# Tuning a minibinder against a strand and loop surface of MazF

The binder covered a surface of the mRNA interferase MazF from Actinomycetes where largely hydrophobic strands meet loops bearing proline and aspartate residues. The starting design was an 84-residue helical minibinder.

Target sequence: MVNPRFGEVWNAPSGSVLPGGMLCLIVSSDDFNRIRRQYVIVEVVADQLSGDAIICDLGPIGVALTGAPFTVGSSWFAEAESPLAVLDKPIARRAADQIRAILGP

Starting binder: MSEVVRILRNIAKGFSLIRRVKEEAYISGVRNAVKKYSPEIRELVVRVMRRVYEELGDPDEGLEVKDIEAFVRLAKKILEEELS

This is the structural model for those sequences.
């Protein structure tokens, strides 16, 4: 059983039309993930350069769509084995900060 | 030569933001970074960077680019081999 952690990029969901095609970044905390067995994620796309979109640039692996976070259960990762990338903490925190910024005060 | 070296350095800088990257995501990222260039430059850069991963990466732990200049020096050496 895999345990996705904050700042990891995974190829998921299992059985999706995009096995090997959809990347997701875990933006929920390790404590939330462990306690709830749920994950707040954002999609990572190869090429999203629109200046109007709320995004976080992850360098070569793509951009995280931080304007559209959503919550998934553990079944999302049922076919996954390991993360494809692990972000440096500052860039993972930057992504989380952008999500916080779209929430009301 | 200097254009290709600049491309290699930009790619290395981008990957320095990622603590670990496995080969699949690394190669995909390299291809993404060079997609606007000519087919000849794209193929050359991908070949060079695949060889860099063979030298520095691990199948299980992936690749970490902590020293951008060391990474670029290896990539330049491989580039020179590919062009000779």

All structures and outcomes here were computed, and none was confirmed by experiment. Each variant was made from the best design so far, called the current lead. Residues belong to the binder unless marked as the target's.

At the start, the loop from Leu17 to Lys22 ran along target Leu84 to Asp88, forming backbone hydrogen bonds. Phe15 rested on target Pro60, while Asn32 and Lys35 reached target Ala46 and Asp47.

## 1. Positions 15, 17 and 22

Histidine in place of Phe15, alanine in place of Leu17 and phenylalanine in place of Lys22 ranked far worse. The original residues had touched target Pro60, Ile91 and Leu84, respectively, and Lys22 had also hydrogen-bonded to target Ser82. The variant could not be placed reliably, and no single mutation could be blamed.

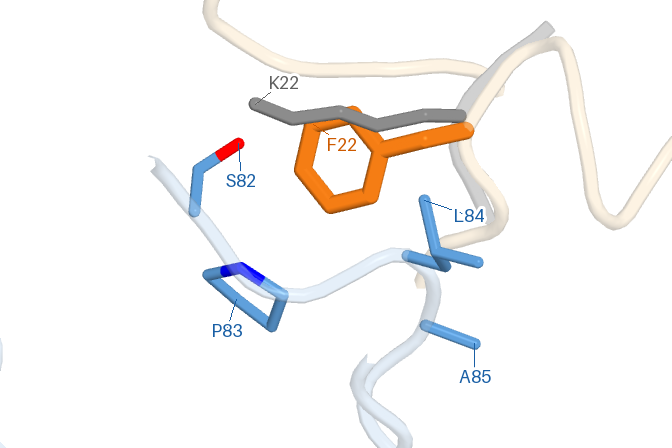
Phenylalanine in place of Lys22 near target Ser82 and Leu84, with the old side chain gray, the new one orange and target residues blue. Each close-up shows one of several predicted models, with close polar atoms joined by dashes; the description keeps to bonds found in a majority of the models.

## 2. Positions 15 and 18

With glutamate in place of Phe15 and threonine in place of Ile18, the design was predicted to bind far worse. No dependable pose emerged. Phe15 and Ile18 had covered target Pro60 and Ile61, a nonpolar patch that probably offers polar side chains little in return for shedding water.

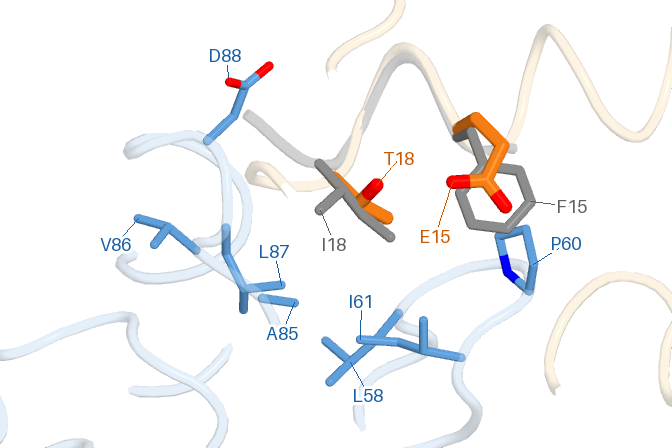
Glutamate at 15 and threonine at 18, overlaid on the earlier pose near target Pro60 and Ile61.

## 3. Positions 15 and 35

Arginine in place of Phe15 plus tyrosine in place of Lys35 came out far behind in the prediction. The pair removed both the ring on target Pro60 and the salt bridge to target Asp47. Either loss could have mattered, and the new binding geometry was uncertain.

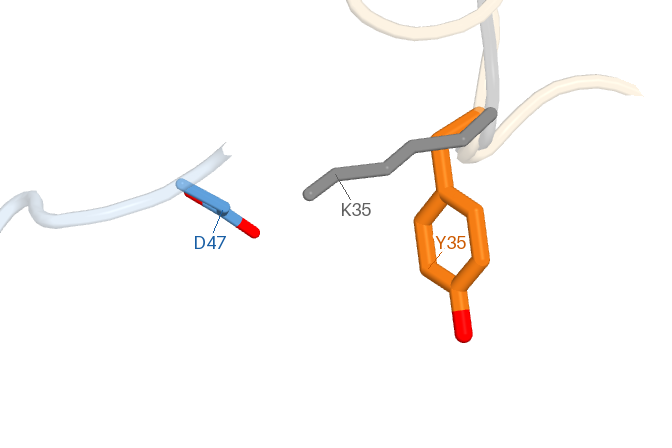
Tyrosine in place of Lys35, overlaid on the earlier pose beside target Asp47.

## 4. Positions 22 and 32

Glycine in place of Lys22 and glutamate in place of Asn32 were predicted to impair binding severely. Lys22 had engaged target Ser82 and Leu84, and Asn32 had hydrogen-bonded to the backbone of target Ala46. Without a trustworthy pose, lost packing and repulsion from target Asp47 remained only possibilities.

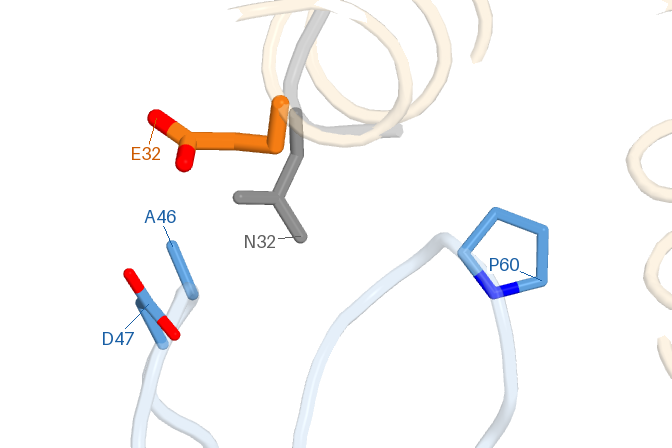
Glutamate in place of Asn32, overlaid on the earlier pose near target Ala46 and Asp47.

## 5. Positions 14 and 17

A variant with histidine in place of Gly14 and lysine in place of Leu17 ranked worse. Gly14, in the first helix, had grazed target Pro60, and Leu17 had leaned on target Ile91. Added bulk or charge may have interfered, but the model was too uncertain to show how.

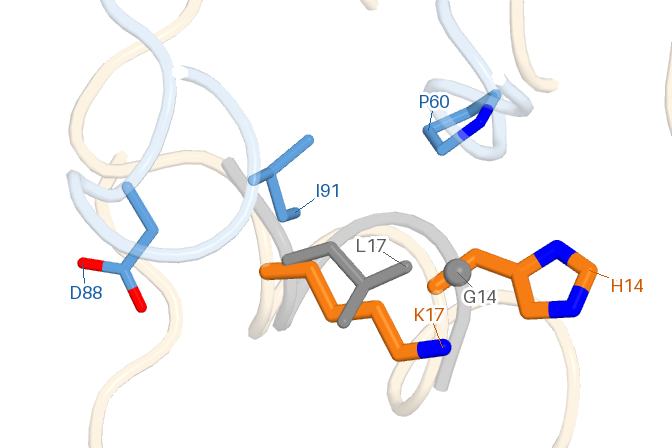
Histidine at 14 and lysine at 17, with target Pro60, Asp88 and Ile91.

## 6. Position 78

Phenylalanine in place of Ile78 was predicted to be harmless, ranking about the same. Neither side chain made a consistent target contact from this site in the fourth helix. The starting design remained the current lead.

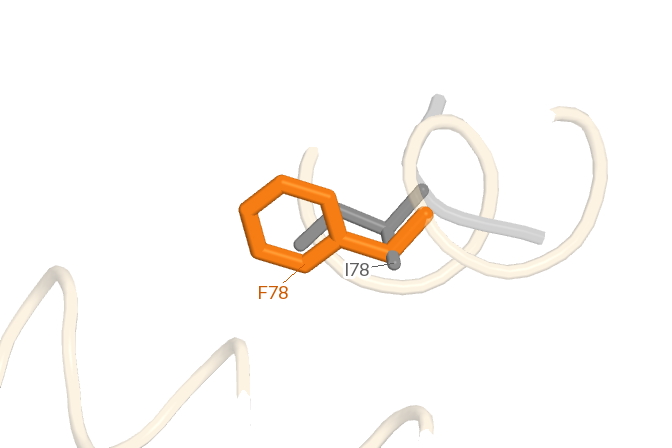
Phenylalanine in place of Ile78, with no target residue close enough to draw.

## 7. Position 17

Glycine in place of Leu17 was predicted to improve binding, and this variant became the current lead. Position 17 gave up its packing against target Ile91 but kept its backbone hydrogen bond to target Asp88. Meanwhile, Ile18 gained contact with target Leu87, and Arg19 formed a salt bridge with target Asp88.

In exchange, Arg20 lost its backbone bond to target Val86, and Val21 eased off target Ala85. Small, flexible glycine plausibly let the loop settle where its neighbours fitted better.

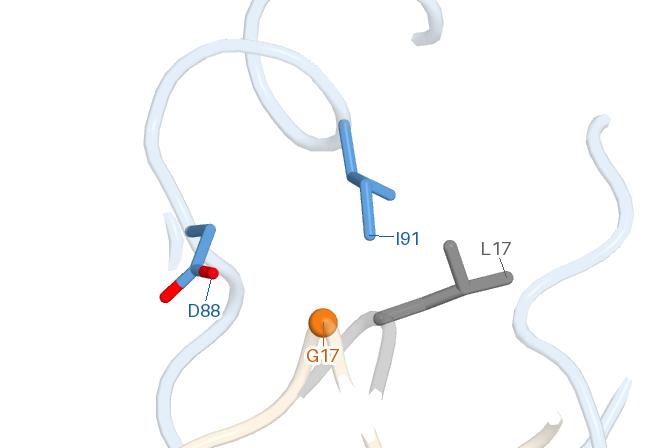
Glycine in place of Leu17, beside target Asp88 and Ile91.

## 8. Positions 21 and 22

Lysine in place of Val21, together with valine in place of Lys22, ranked far worse. Val21 had only brushed target Leu84 and Ala85, whereas Lys22 had held target Ser82 and Leu84. Moving the lysine one place along apparently did not preserve its role, though no reliable pose was available to check.

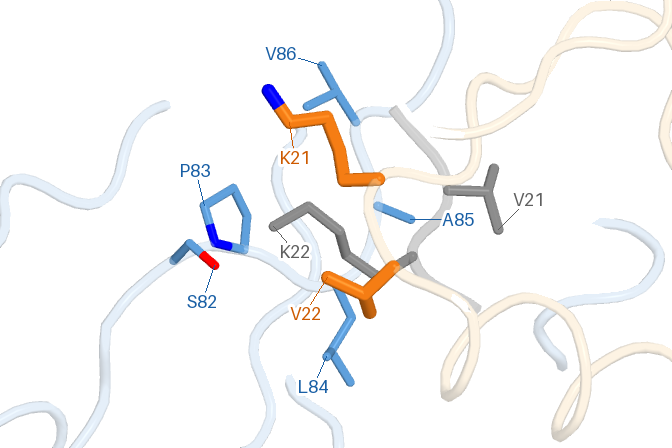
Lysine at 21 and valine at 22, along target Ser82 to Val86.

## 9. Positions 17 and 19

Leucine in place of Gly17 and tyrosine in place of Arg19 came out behind in the prediction. Tyr19 kept the backbone bond to target Val86 and lay against target Asp88, but a neutral ring cannot form the salt bridge. Leu17 hardly reached target Ile91, and Ile18 lost target Leu87. Recovering the earlier Arg20 backbone bond and Val21 packing did not appear to compensate.

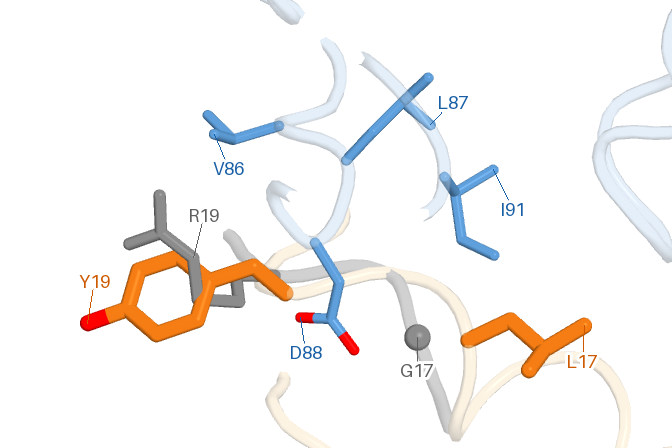
Leucine at 17 and tyrosine at 19, with target Val86, Asp88 and Ile91.

## 10. Positions 15, 22 and 29

Leucine in place of Phe15, glutamate in place of Lys22 and methionine in place of Gly29 were predicted to be very harmful together. They shrank the side chain on target Pro60, reversed the charge beside target Ser82 and added bulk near target Ile61. The complex was too uncertain to separate these effects.

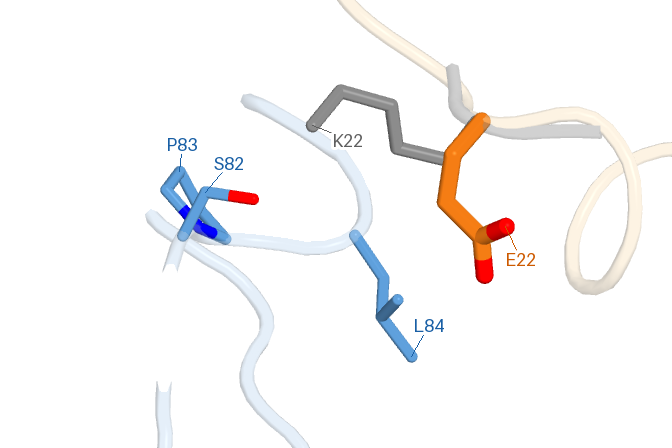
Glutamate in place of Lys22, overlaid on the earlier pose near target Ser82 and Leu84.

## 11. Position 17

With alanine in place of Gly17, the design was predicted to bind worse. Alanine kept the backbone bond to target Asp88 and added packing on target Ile91. However, Ile18 lost target Leu87 and Arg19 lost its salt bridge, while Arg20 regained its backbone bond. One methyl group seemed enough to push the loop back toward its starting arrangement.

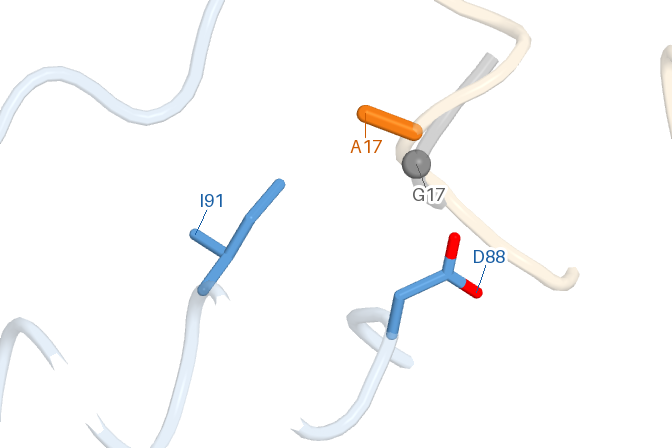
Alanine in place of Gly17, beside target Asp88 and Ile91.

## 12. Positions 14, 26 and 29

Serine in place of Gly14, phenylalanine in place of Tyr26 and tryptophan in place of Gly29 ranked far better, and all three entered the current lead. From the second helix, Gly29 had merely skimmed target Pro60 and Ile61. Trp29 spread across target Leu23, Pro60, Ile61, Leu84 and Ala85.

Ser14 and Ile18 also settled against target Pro60, although Asn32 lost a hydrogen bond to that residue's backbone. Position 26 made no lasting contact before or after. A broad indole ring covering nonpolar surface was the likeliest explanation, but no variant isolated it.

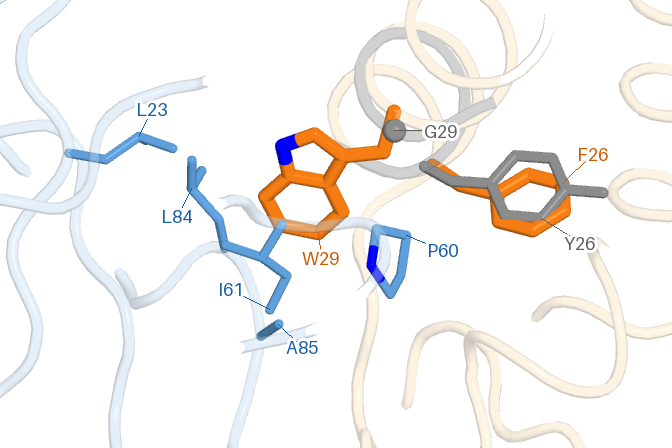
Tryptophan at 29 and phenylalanine at 26, with target Leu23, Pro60, Ile61, Leu84 and Ala85.

## 13. Positions 18, 19 and 35

Leucine in place of Ile18, glutamate in place of Arg19 and histidine in place of Lys35 were predicted to impair binding greatly. Ile18 had fitted against target Pro60, Ile61 and Leu87, while Arg19 and Lys35 had paired with target Asp88 and Asp47. No credible pose remained, but losing positive charge opposite two aspartates probably contributed.

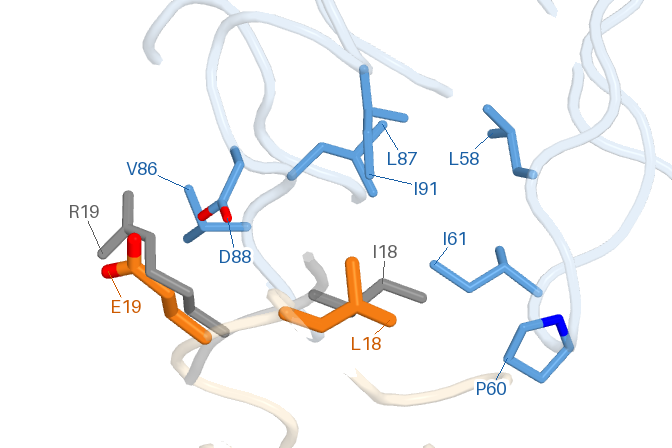
Leucine at 18 and glutamate at 19, overlaid on the earlier pose near target Ile61, Leu87 and Asp88.

## 14. Position 17

Tryptophan in place of Gly17 came out far behind in the prediction. The ring reached target Asp57, Leu58, Gly59 and Ile91, and the backbone bond to target Asp88 survived. Yet Ile18 lost target Leu87, Arg19 lost its salt bridge and Ala25 came off target Leu84. As with alanine, local gains seemed to cost more valuable contacts nearby.

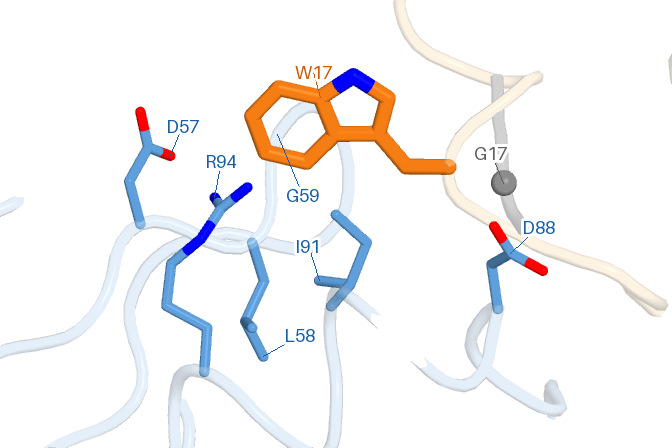
Tryptophan in place of Gly17, among target Asp57, Leu58, Gly59, Asp88 and Ile91.

## 15. Positions 17, 28 and 32

Combining lysine in place of Gly17 with tryptophan in place of both Ser28 and Asn32 ranked far worse. Ser28 and Asn32 had only lightly touched target Leu18 and Ala46, respectively. A side chain at 17 may again have disturbed the loop, but the uncertain pose left the tryptophans' role unexplained.

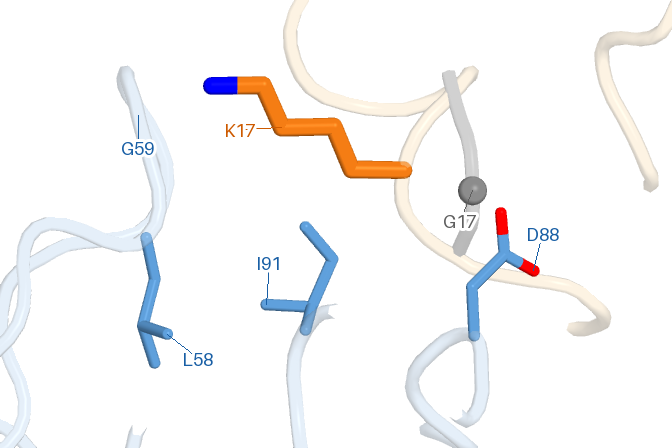
Lysine in place of Gly17, near target Leu58, Gly59, Asp88 and Ile91.

## 16. Positions 22, 28 and 32

Leucine in place of Lys22, valine in place of Ser28 and methionine in place of Asn32 gave a variant predicted to bind far worse. Of the three, only Lys22 had made substantial contacts, and leucine's side chain cannot hydrogen-bond to target Ser82. That loss was a reasonable suspect, although the binder could not be positioned with confidence.

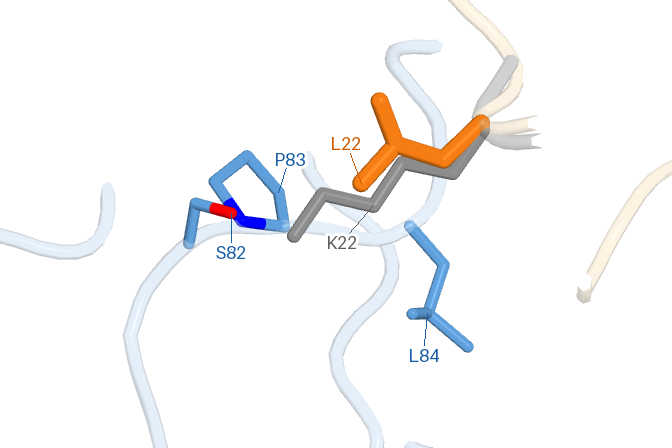
Leucine in place of Lys22, overlaid on the earlier pose beside target Ser82 to Leu84.

## 17. Positions 33 and 56

Threonine in place of Ala33 and glutamate in place of Leu56 were predicted to be helpful together, and both were kept. Thr33, in the second helix, just reached target Pro60, where alanine had made no regular contact. Position 56, in the third helix, stayed off the interface. The contacts did not explain the gain.

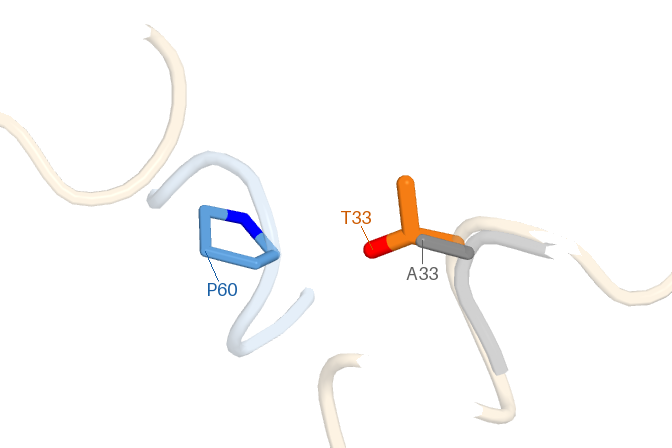
Threonine in place of Ala33, beside target Pro60.

## What the predictions favored on this surface

Variant 17 was the best overall, ranking far better than the start with a confidently predicted interface. It carried Ser14, Gly17, Phe26, Trp29, Thr33 and Glu56.

Final binder: MSEVVRILRNIAKSFSGIRRVKEEAFISWVRNTVKKYSPEIRELVVRVMRRVYEEEGDPDEGLEVKDIEAFVRLAKKILEEELS

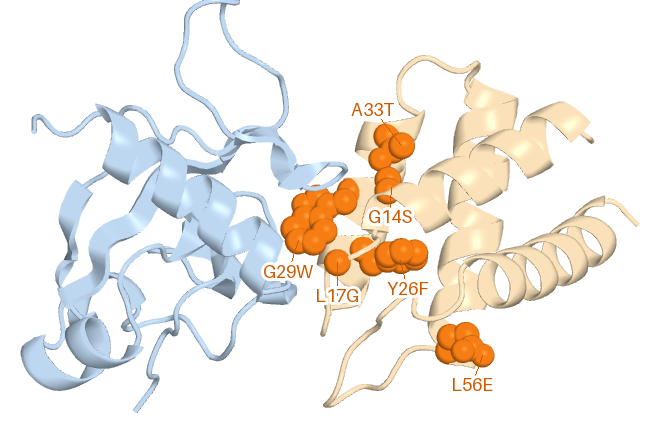
The final complex, with the target pale blue, the binder pale orange and side chains that differ from the start as orange spheres.

The predictions favored a loop whose backbone bonded to target Asp88, Val86 and Leu84 through positions 17, 19 and 22. Glycine suited position 17 best among the residues tried. They also favored hydrophobic cover around target Pro60 from Phe15, Ile18 and Trp29, with the final tryptophan also contacting target Val9, Ile61, Leu84 and Ala85. Small Ser14 and Ala25 added packing alongside.

Around that patch, the preferred designs kept basic side chains: Arg19 for target Asp88, Lys35 for target Asp47, and Lys22 for target Ser82 and Leu84.

The clearest thing to avoid was a side chain at 17, even one that added contacts. Every variant that replaced Phe15, Ile18, Arg19, Lys22 or Lys35 also ranked lower, but always with several mutations at once, so the importance of each remained an inference.